Engineer: The target is a bacterial HIT-like protein: MVDCVFCGLPPEATIMENNYFRVIYDRNPVSKGHALIISKRHMRNIFEASAEEMAAMGKLLKQVKEKLDEEYQPDGYNVMANIEAVAGQSVFHMHLHVIPRYLGDNDVLKRIQ

The starting design is an 88-residue minibinder: SPIEELYTITVDGVTFTFFREGDTYFVETSDERIRAMLLQDDDGDYFLFLFRIDPEGGQRLFVYMFSNDLERNLRRAIEFFMRFVRSQ

Predicted starting complex, target first:
Amino acid sequence: MVDCVFCGLPPEATIMENNYFRVIYDRNPVSKGHALIISKRHMRNIFEASAEEMAAMGKLLKQVKEKLDEEYQPDGYNVMANIEAVAGQSVFHMHLHVIPRYLGDNDVLKRIQ
Amino acid sequence: SPIEELYTITVDGVTFTFFREGDTYFVETSDERIRAMLLQDDDGDYFLFLFRIDPEGGQRLFVYMFSNDLERNLRRAIEFFMRFVRSQ
């Protein structure tokens, strides 16, 4: 069984959280301020989220945007998730990319794996 | 409540039709590989979920959040999304 990298994150990596989700900066950012909203429960994708979890995610997304607005003054954001099948693995751990965008940047989304 | 058709947005030959029934939104597309959902939270903020379904069953989800100018922001979001889809 392969360890879930998101399940074992050290507490100091967390920059924000609520009862259901935590936020970290991506270790391989595609833009300044690239962050991840990660479910605390090991859910495979957003479609497994309860209504309560969806509300918590939305609230946290707005809080993350506020923090990143203050720190980086981006011109906009892309928010996305990839749902990937990994053969023989239970590492489908829901995470949402919050990607600050800046006028003139190019090909940022092509670098999201 | 009766179903009200709100907007029809066509980009790159794909048509997104937005409806409302009471406080519930739903969205239909002309391409079975592309799905959309629209939600409004208690603060009145909108969340648009745009999906592309890969032939192997995987999905790429994009989330767009905005507070006002619903039709304008739906159009902008769909245009950005379809540009990404086209670049694949």

How does it sit?

Analyst: Binder strand 6 forms backbone hydrogen bonds with target V79, A81 and I83. Phenylalanines on strand 5 cover hydrophobic parts of the target's helices, while binder D41, D43 and D45 form salt bridges with target K62. All structures and effects on binding here are computed, not measured.

Engineer: What does Q59A do?

Analyst: It is predicted to be strongly beneficial and becomes the incumbent. This strand 6 residue stops touching target F47 but keeps its packing and backbone hydrogen bond with target I83, which binder F51 now also reaches. A small side chain may fit this hydrophobic corner more easily.

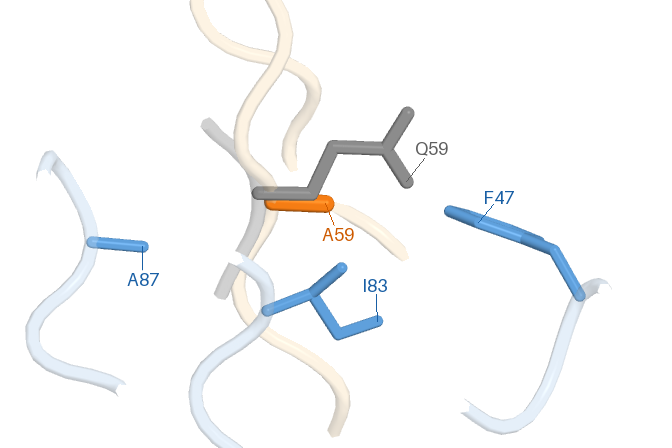
Q59A beside target F47, I83 and A87, with the old side chain gray, the new one orange and target residues blue. Throughout, dashed lines are the polar contacts of just the one model drawn; the text counts only contacts that most of the models share.

Engineer: And adding R60N/A77S/F80D?

Analyst: The combination is predicted to be beneficial and is carried forward. On strand 6, N60 gives up arginine's packing against target M80, keeps a hydrogen bond to target N82 and adds one to the target's A87 backbone. Binder D54 gains target V86, while binder L39 loses target M54. The two helix substitutions make little or no contact, so N60 is a plausible contributor, though its effect is not isolated.

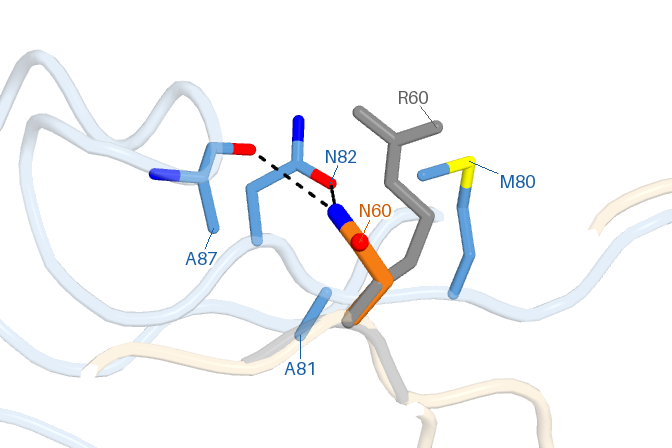
R60N with target M80, A81, N82 and A87.

Engineer: How about F51L/E56I/N60Y?

Analyst: That variant is predicted to be strongly deleterious. Leucine on strand 5 loses target F47 and only grazes target I83. Tyrosine rests against target N82 without either of asparagine's hydrogen bonds, and binder positions 54 and 56 both release target V86. Any of these losses could matter.

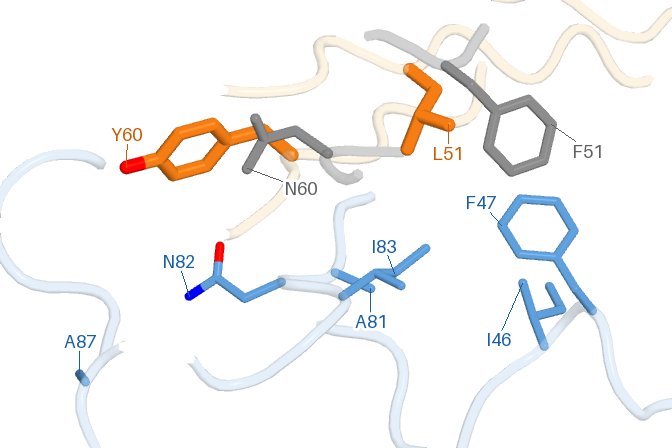
N60Y and F51L with target F47, N82, I83 and A87.

Engineer: What happens with F62V alone?

Analyst: A strongly deleterious effect is predicted. Binder F62 extends from strand 6 to target M80 and L109, whereas valine merely brushes target V79 and M80. Binder F84 picks up target M80, but binder M65 loses target K65. Valine seems too short for this surface.

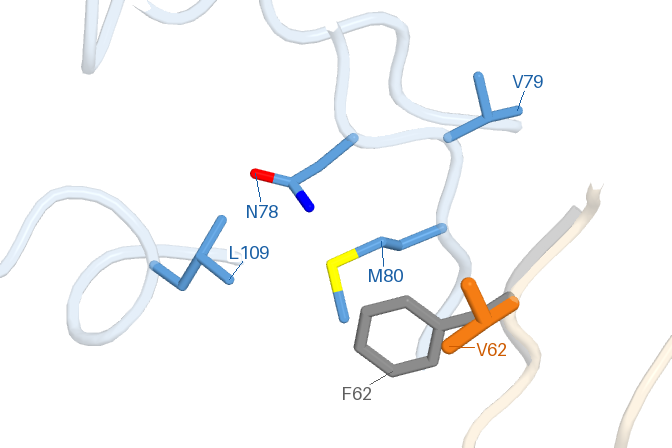
F62V with target N78, V79, M80 and L109.

Engineer: And E56W/G58R/A59I?

Analyst: Together they are predicted to be strongly deleterious. The binder shifts, with position 59 hydrogen bonding to the backbone of target A81 instead of I83. Binder R58 meets target N82, and the loop tryptophan misses target V86. New contacts form with target F47 and M54, but some packing on target L61, K62 and I83 disappears. Added bulk may displace the strand pairing.

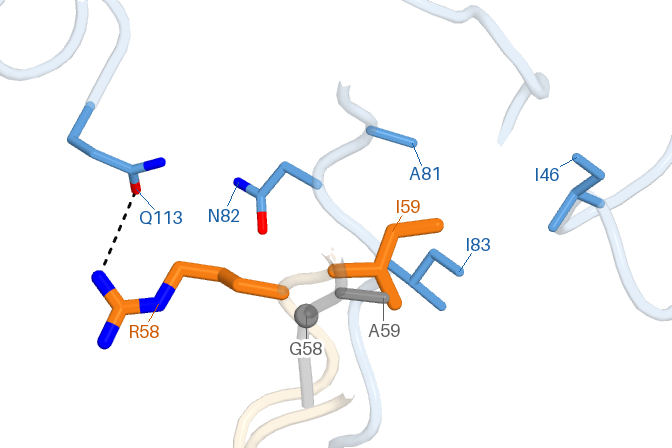
A59I and G58R near target A81, N82 and I83, with the old binder laid onto the new pose.

Engineer: What about D45L/F47P?

Analyst: This strand 5 pair is predicted to be strongly deleterious. Target K62 loses its salt bridges to binder positions 41 and 45, and proline abandons the ring's contacts with target G58, L61 and K62. Proline also lacks a backbone NH and may distort the strand.

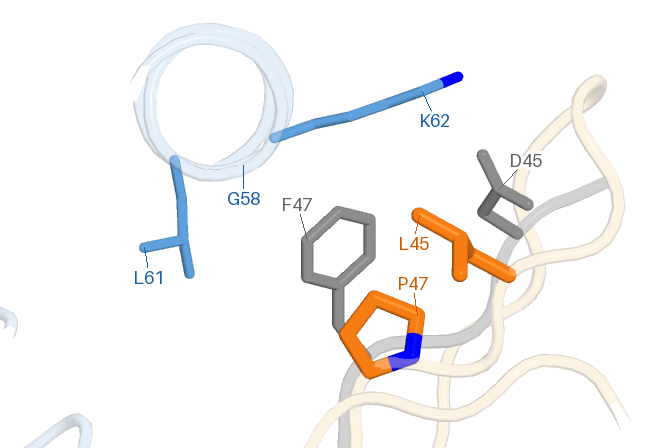
F47P and D45L with target G58, L61 and K62.

Engineer: Suppose glutamine returns, as A59Q?

Analyst: The reversal is predicted to be strongly deleterious. Glutamine touches target F47 again, while binder D54 and M65 lose target V86 and K65, respectively. The backbone bond to target I83 survives, suggesting that the cost lies in accommodating the longer polar side chain.

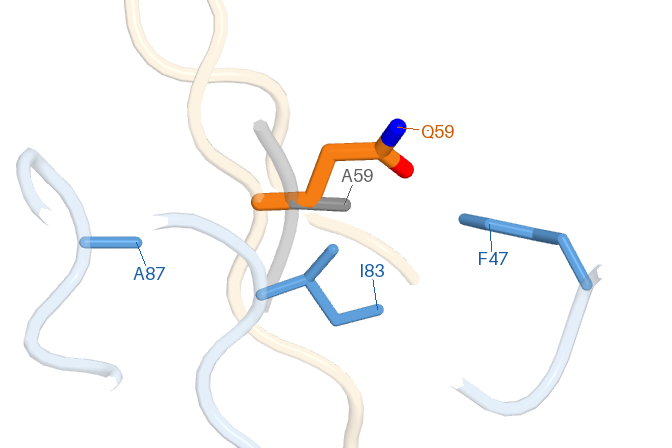
A59Q with target F47, I83 and A87.

Engineer: How does N60Y/F62M fare?

Analyst: It is predicted to be deleterious. Tyrosine again replaces two hydrogen bonds with packing on target N82, and methionine holds target M80 but not L109. New contacts elsewhere with target I46, M54 and L96 apparently fail to compensate, and others with target K65 and V86 are lost.

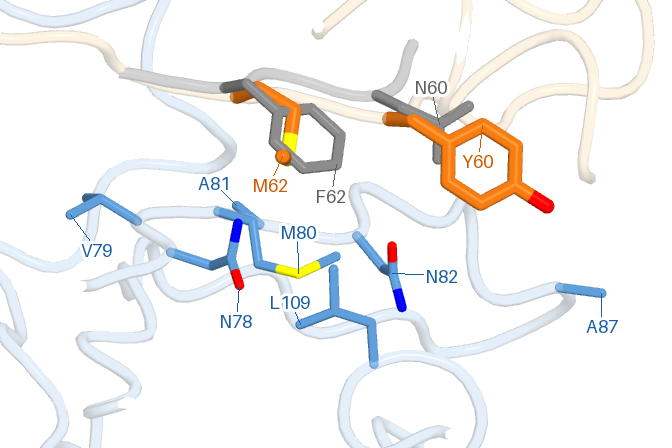
F62M and N60Y with target M80, N82, A87 and L109.

Engineer: And F51I/D54N/G58A?

Analyst: The prediction is strongly deleterious. Isoleucine retains target F47 but loses I83, and asparagine lets go of target V86. Alanine, like the glycine it replaces on strand 6, only skims the target. The individual costs cannot be separated.

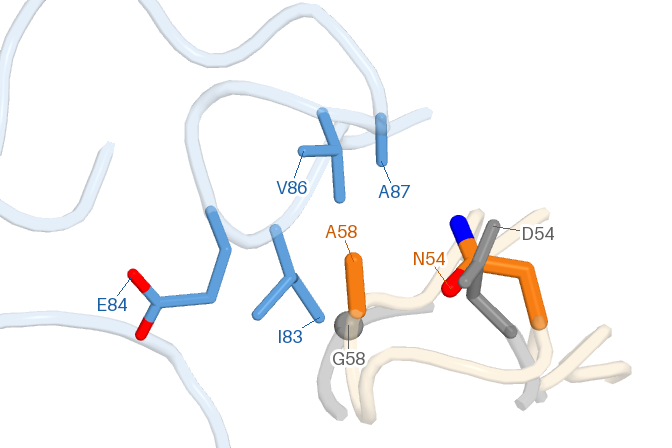
G58A and D54N with target I83, E84, V86 and A87.

Engineer: What does D45L do by itself?

Analyst: Even alone, it is predicted to be strongly deleterious. Leucine still lies against target K62 but cannot form a salt bridge. Binder F47 and M65 also lose that lysine, and binder F62 loses target L109. The charge pair may therefore steady the wider interface.

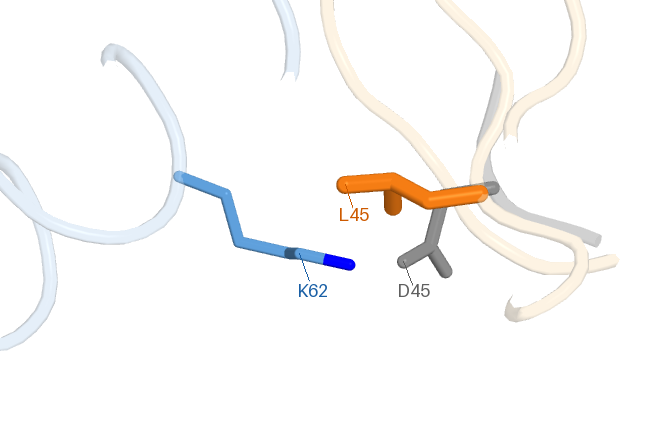
D45L with target K62.

Engineer: What about D45Q/F51R/V63I?

Analyst: These substitutions are predicted to be strongly deleterious as a set. Uncharged glutamine forfeits the salt bridge to target K62, while arginine brings a charge against target F47 and loses I83. On strand 6, isoleucine keeps the backbone bond to target V79 and adds contact with target L96, but any benefit is masked.

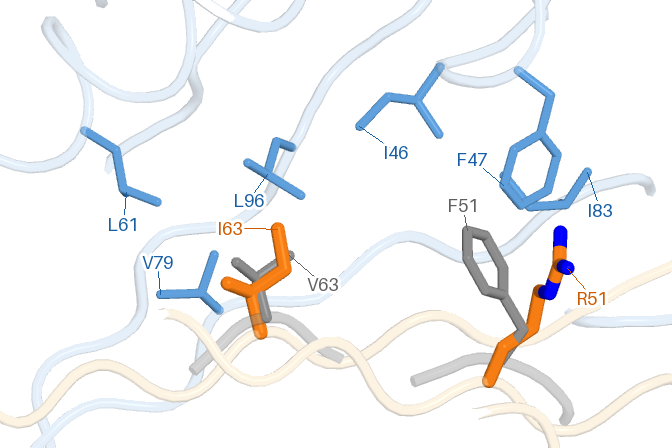
V63I and F51R with target F47, V79, I83 and L96.

Engineer: And Y46F/N68D?

Analyst: This variant is predicted to be roughly neutral, so the incumbent stays. Neither binder position, one on strand 5 and one in a loop, makes a lasting target contact before or after.

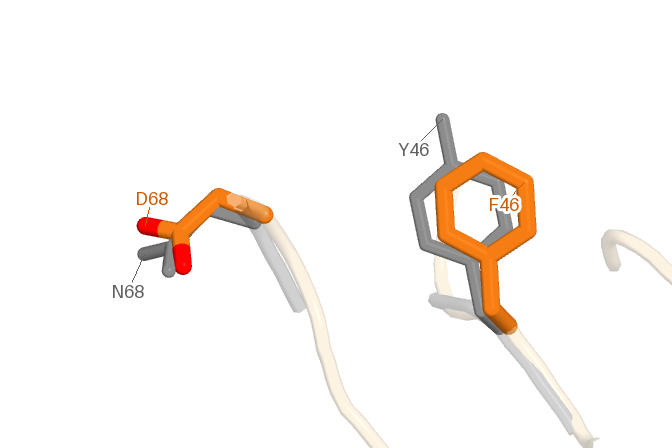
Y46F and N68D, with no target residue near enough to draw.

Engineer: How does F51S/F62Y compare?

Analyst: A deleterious effect is predicted. Serine scarcely reaches target F47 and loses I83. Tyrosine keeps target M80, while contact with target L109 passes to binder F84. The contacts do not clearly explain why this costs less than the earlier variants that replace binder F51.

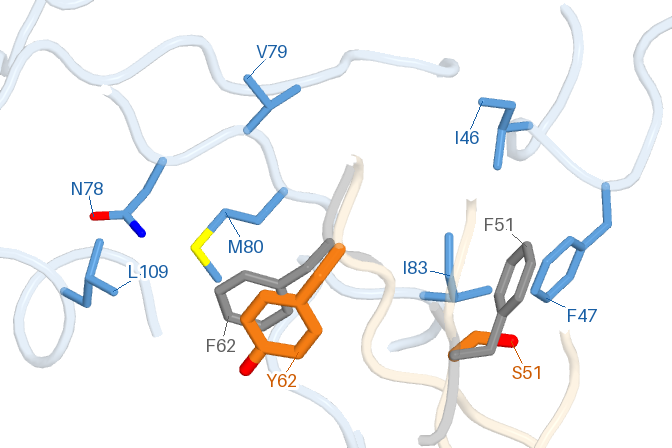
F62Y and F51S with target F47, M80, I83 and L109.

Engineer: What about F47Y in the binder?

Analyst: The added hydroxyl is predicted to be strongly deleterious. Tyrosine gains a hydrogen bond to the target's G58 backbone but stops packing against target L61 and K62, and binder D45 also loses its packing on that lysine. Satisfying the hydroxyl may pull the ring out of place.

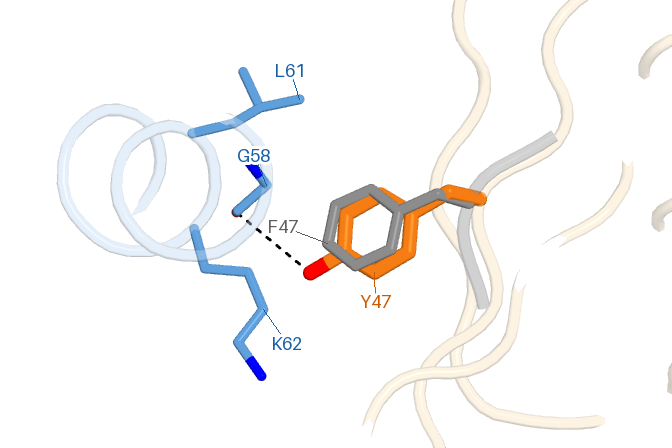
F47Y with target G58, L61 and K62.

Engineer: And D54M/F84W?

Analyst: The pair is predicted to be beneficial and becomes the incumbent. Methionine on strand 5 covers target V86 and A87, where aspartate reaches only V86. In the binder's helix, tryptophan lightly touches target L109, where the preceding incumbent's phenylalanine has no stable contact. Better hydrophobic coverage is a likely reason, though neither substitution is tested alone.

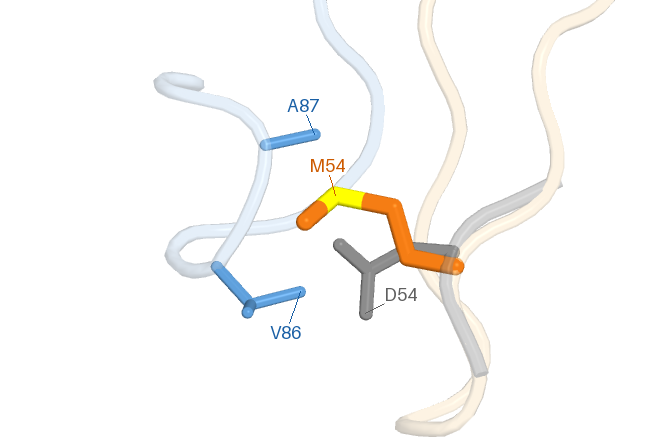
D54M with target V86 and A87.

Engineer: What does L39G/F51Y/V63S do?

Analyst: It is predicted to be strongly deleterious, and no reliable bound arrangement emerges, so its contacts are unknown. In the incumbent, binder L39 on strand 4 grazes target M54, binder F51 covers target F47 and I83, and binder V63 pairs with target V79. Making these positions smaller or more polar could weaken the interface or the sheet itself.

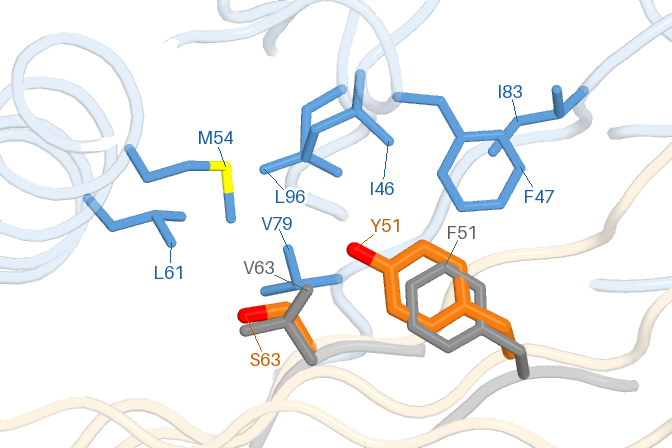
F51Y and V63S with target F47, V79, I83 and L96.

Engineer: Which design is best overall?

Analyst: The one carrying D54M/Q59A/R60N/A77S/F80D/F84W, predicted to bind far better than the start: SPIEELYTITVDGVTFTFFREGDTYFVETSDERIRAMLLQDDDGDYFLFLFRIMPEGGANLFVYMFSNDLERNLRRSIEDFMRWVRSQ

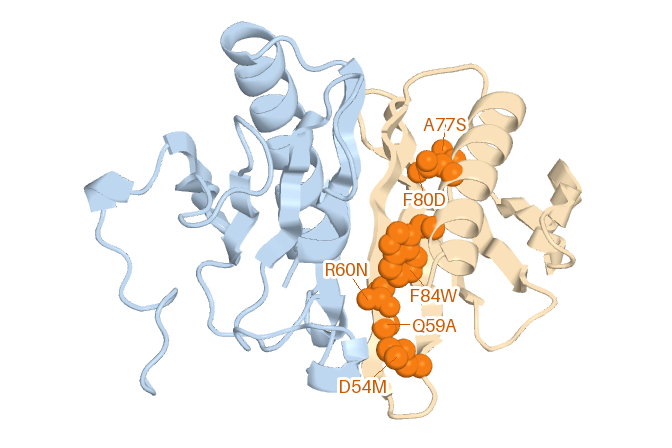
The final complex, with the target pale blue, the binder pale orange and side chains that differ from the start as orange spheres.

Engineer: So what does this target want from a binder?

Analyst: The predictions favor a strand whose positions 59, 61 and 63 pair with the backbone of target I83, A81 and V79. Along it, they prefer a small alanine at 59, a hydrogen-bonding asparagine at 60 and phenylalanine at 62 to span target M80 and L109. Around target K62 they favor acidic residues, most clearly binder D45, with binder F47 packed alongside. Binder F51 against target F47 and I83, and binder M54 against target V86 and A87, also appear favorable, although that evidence, like the evidence for binder N60, comes from combined substitutions.

In the binder, the predictions argue against removing the charge at 45, adding a hydroxyl at 47, crowding positions 58 and 59, or shortening the side chain at 62.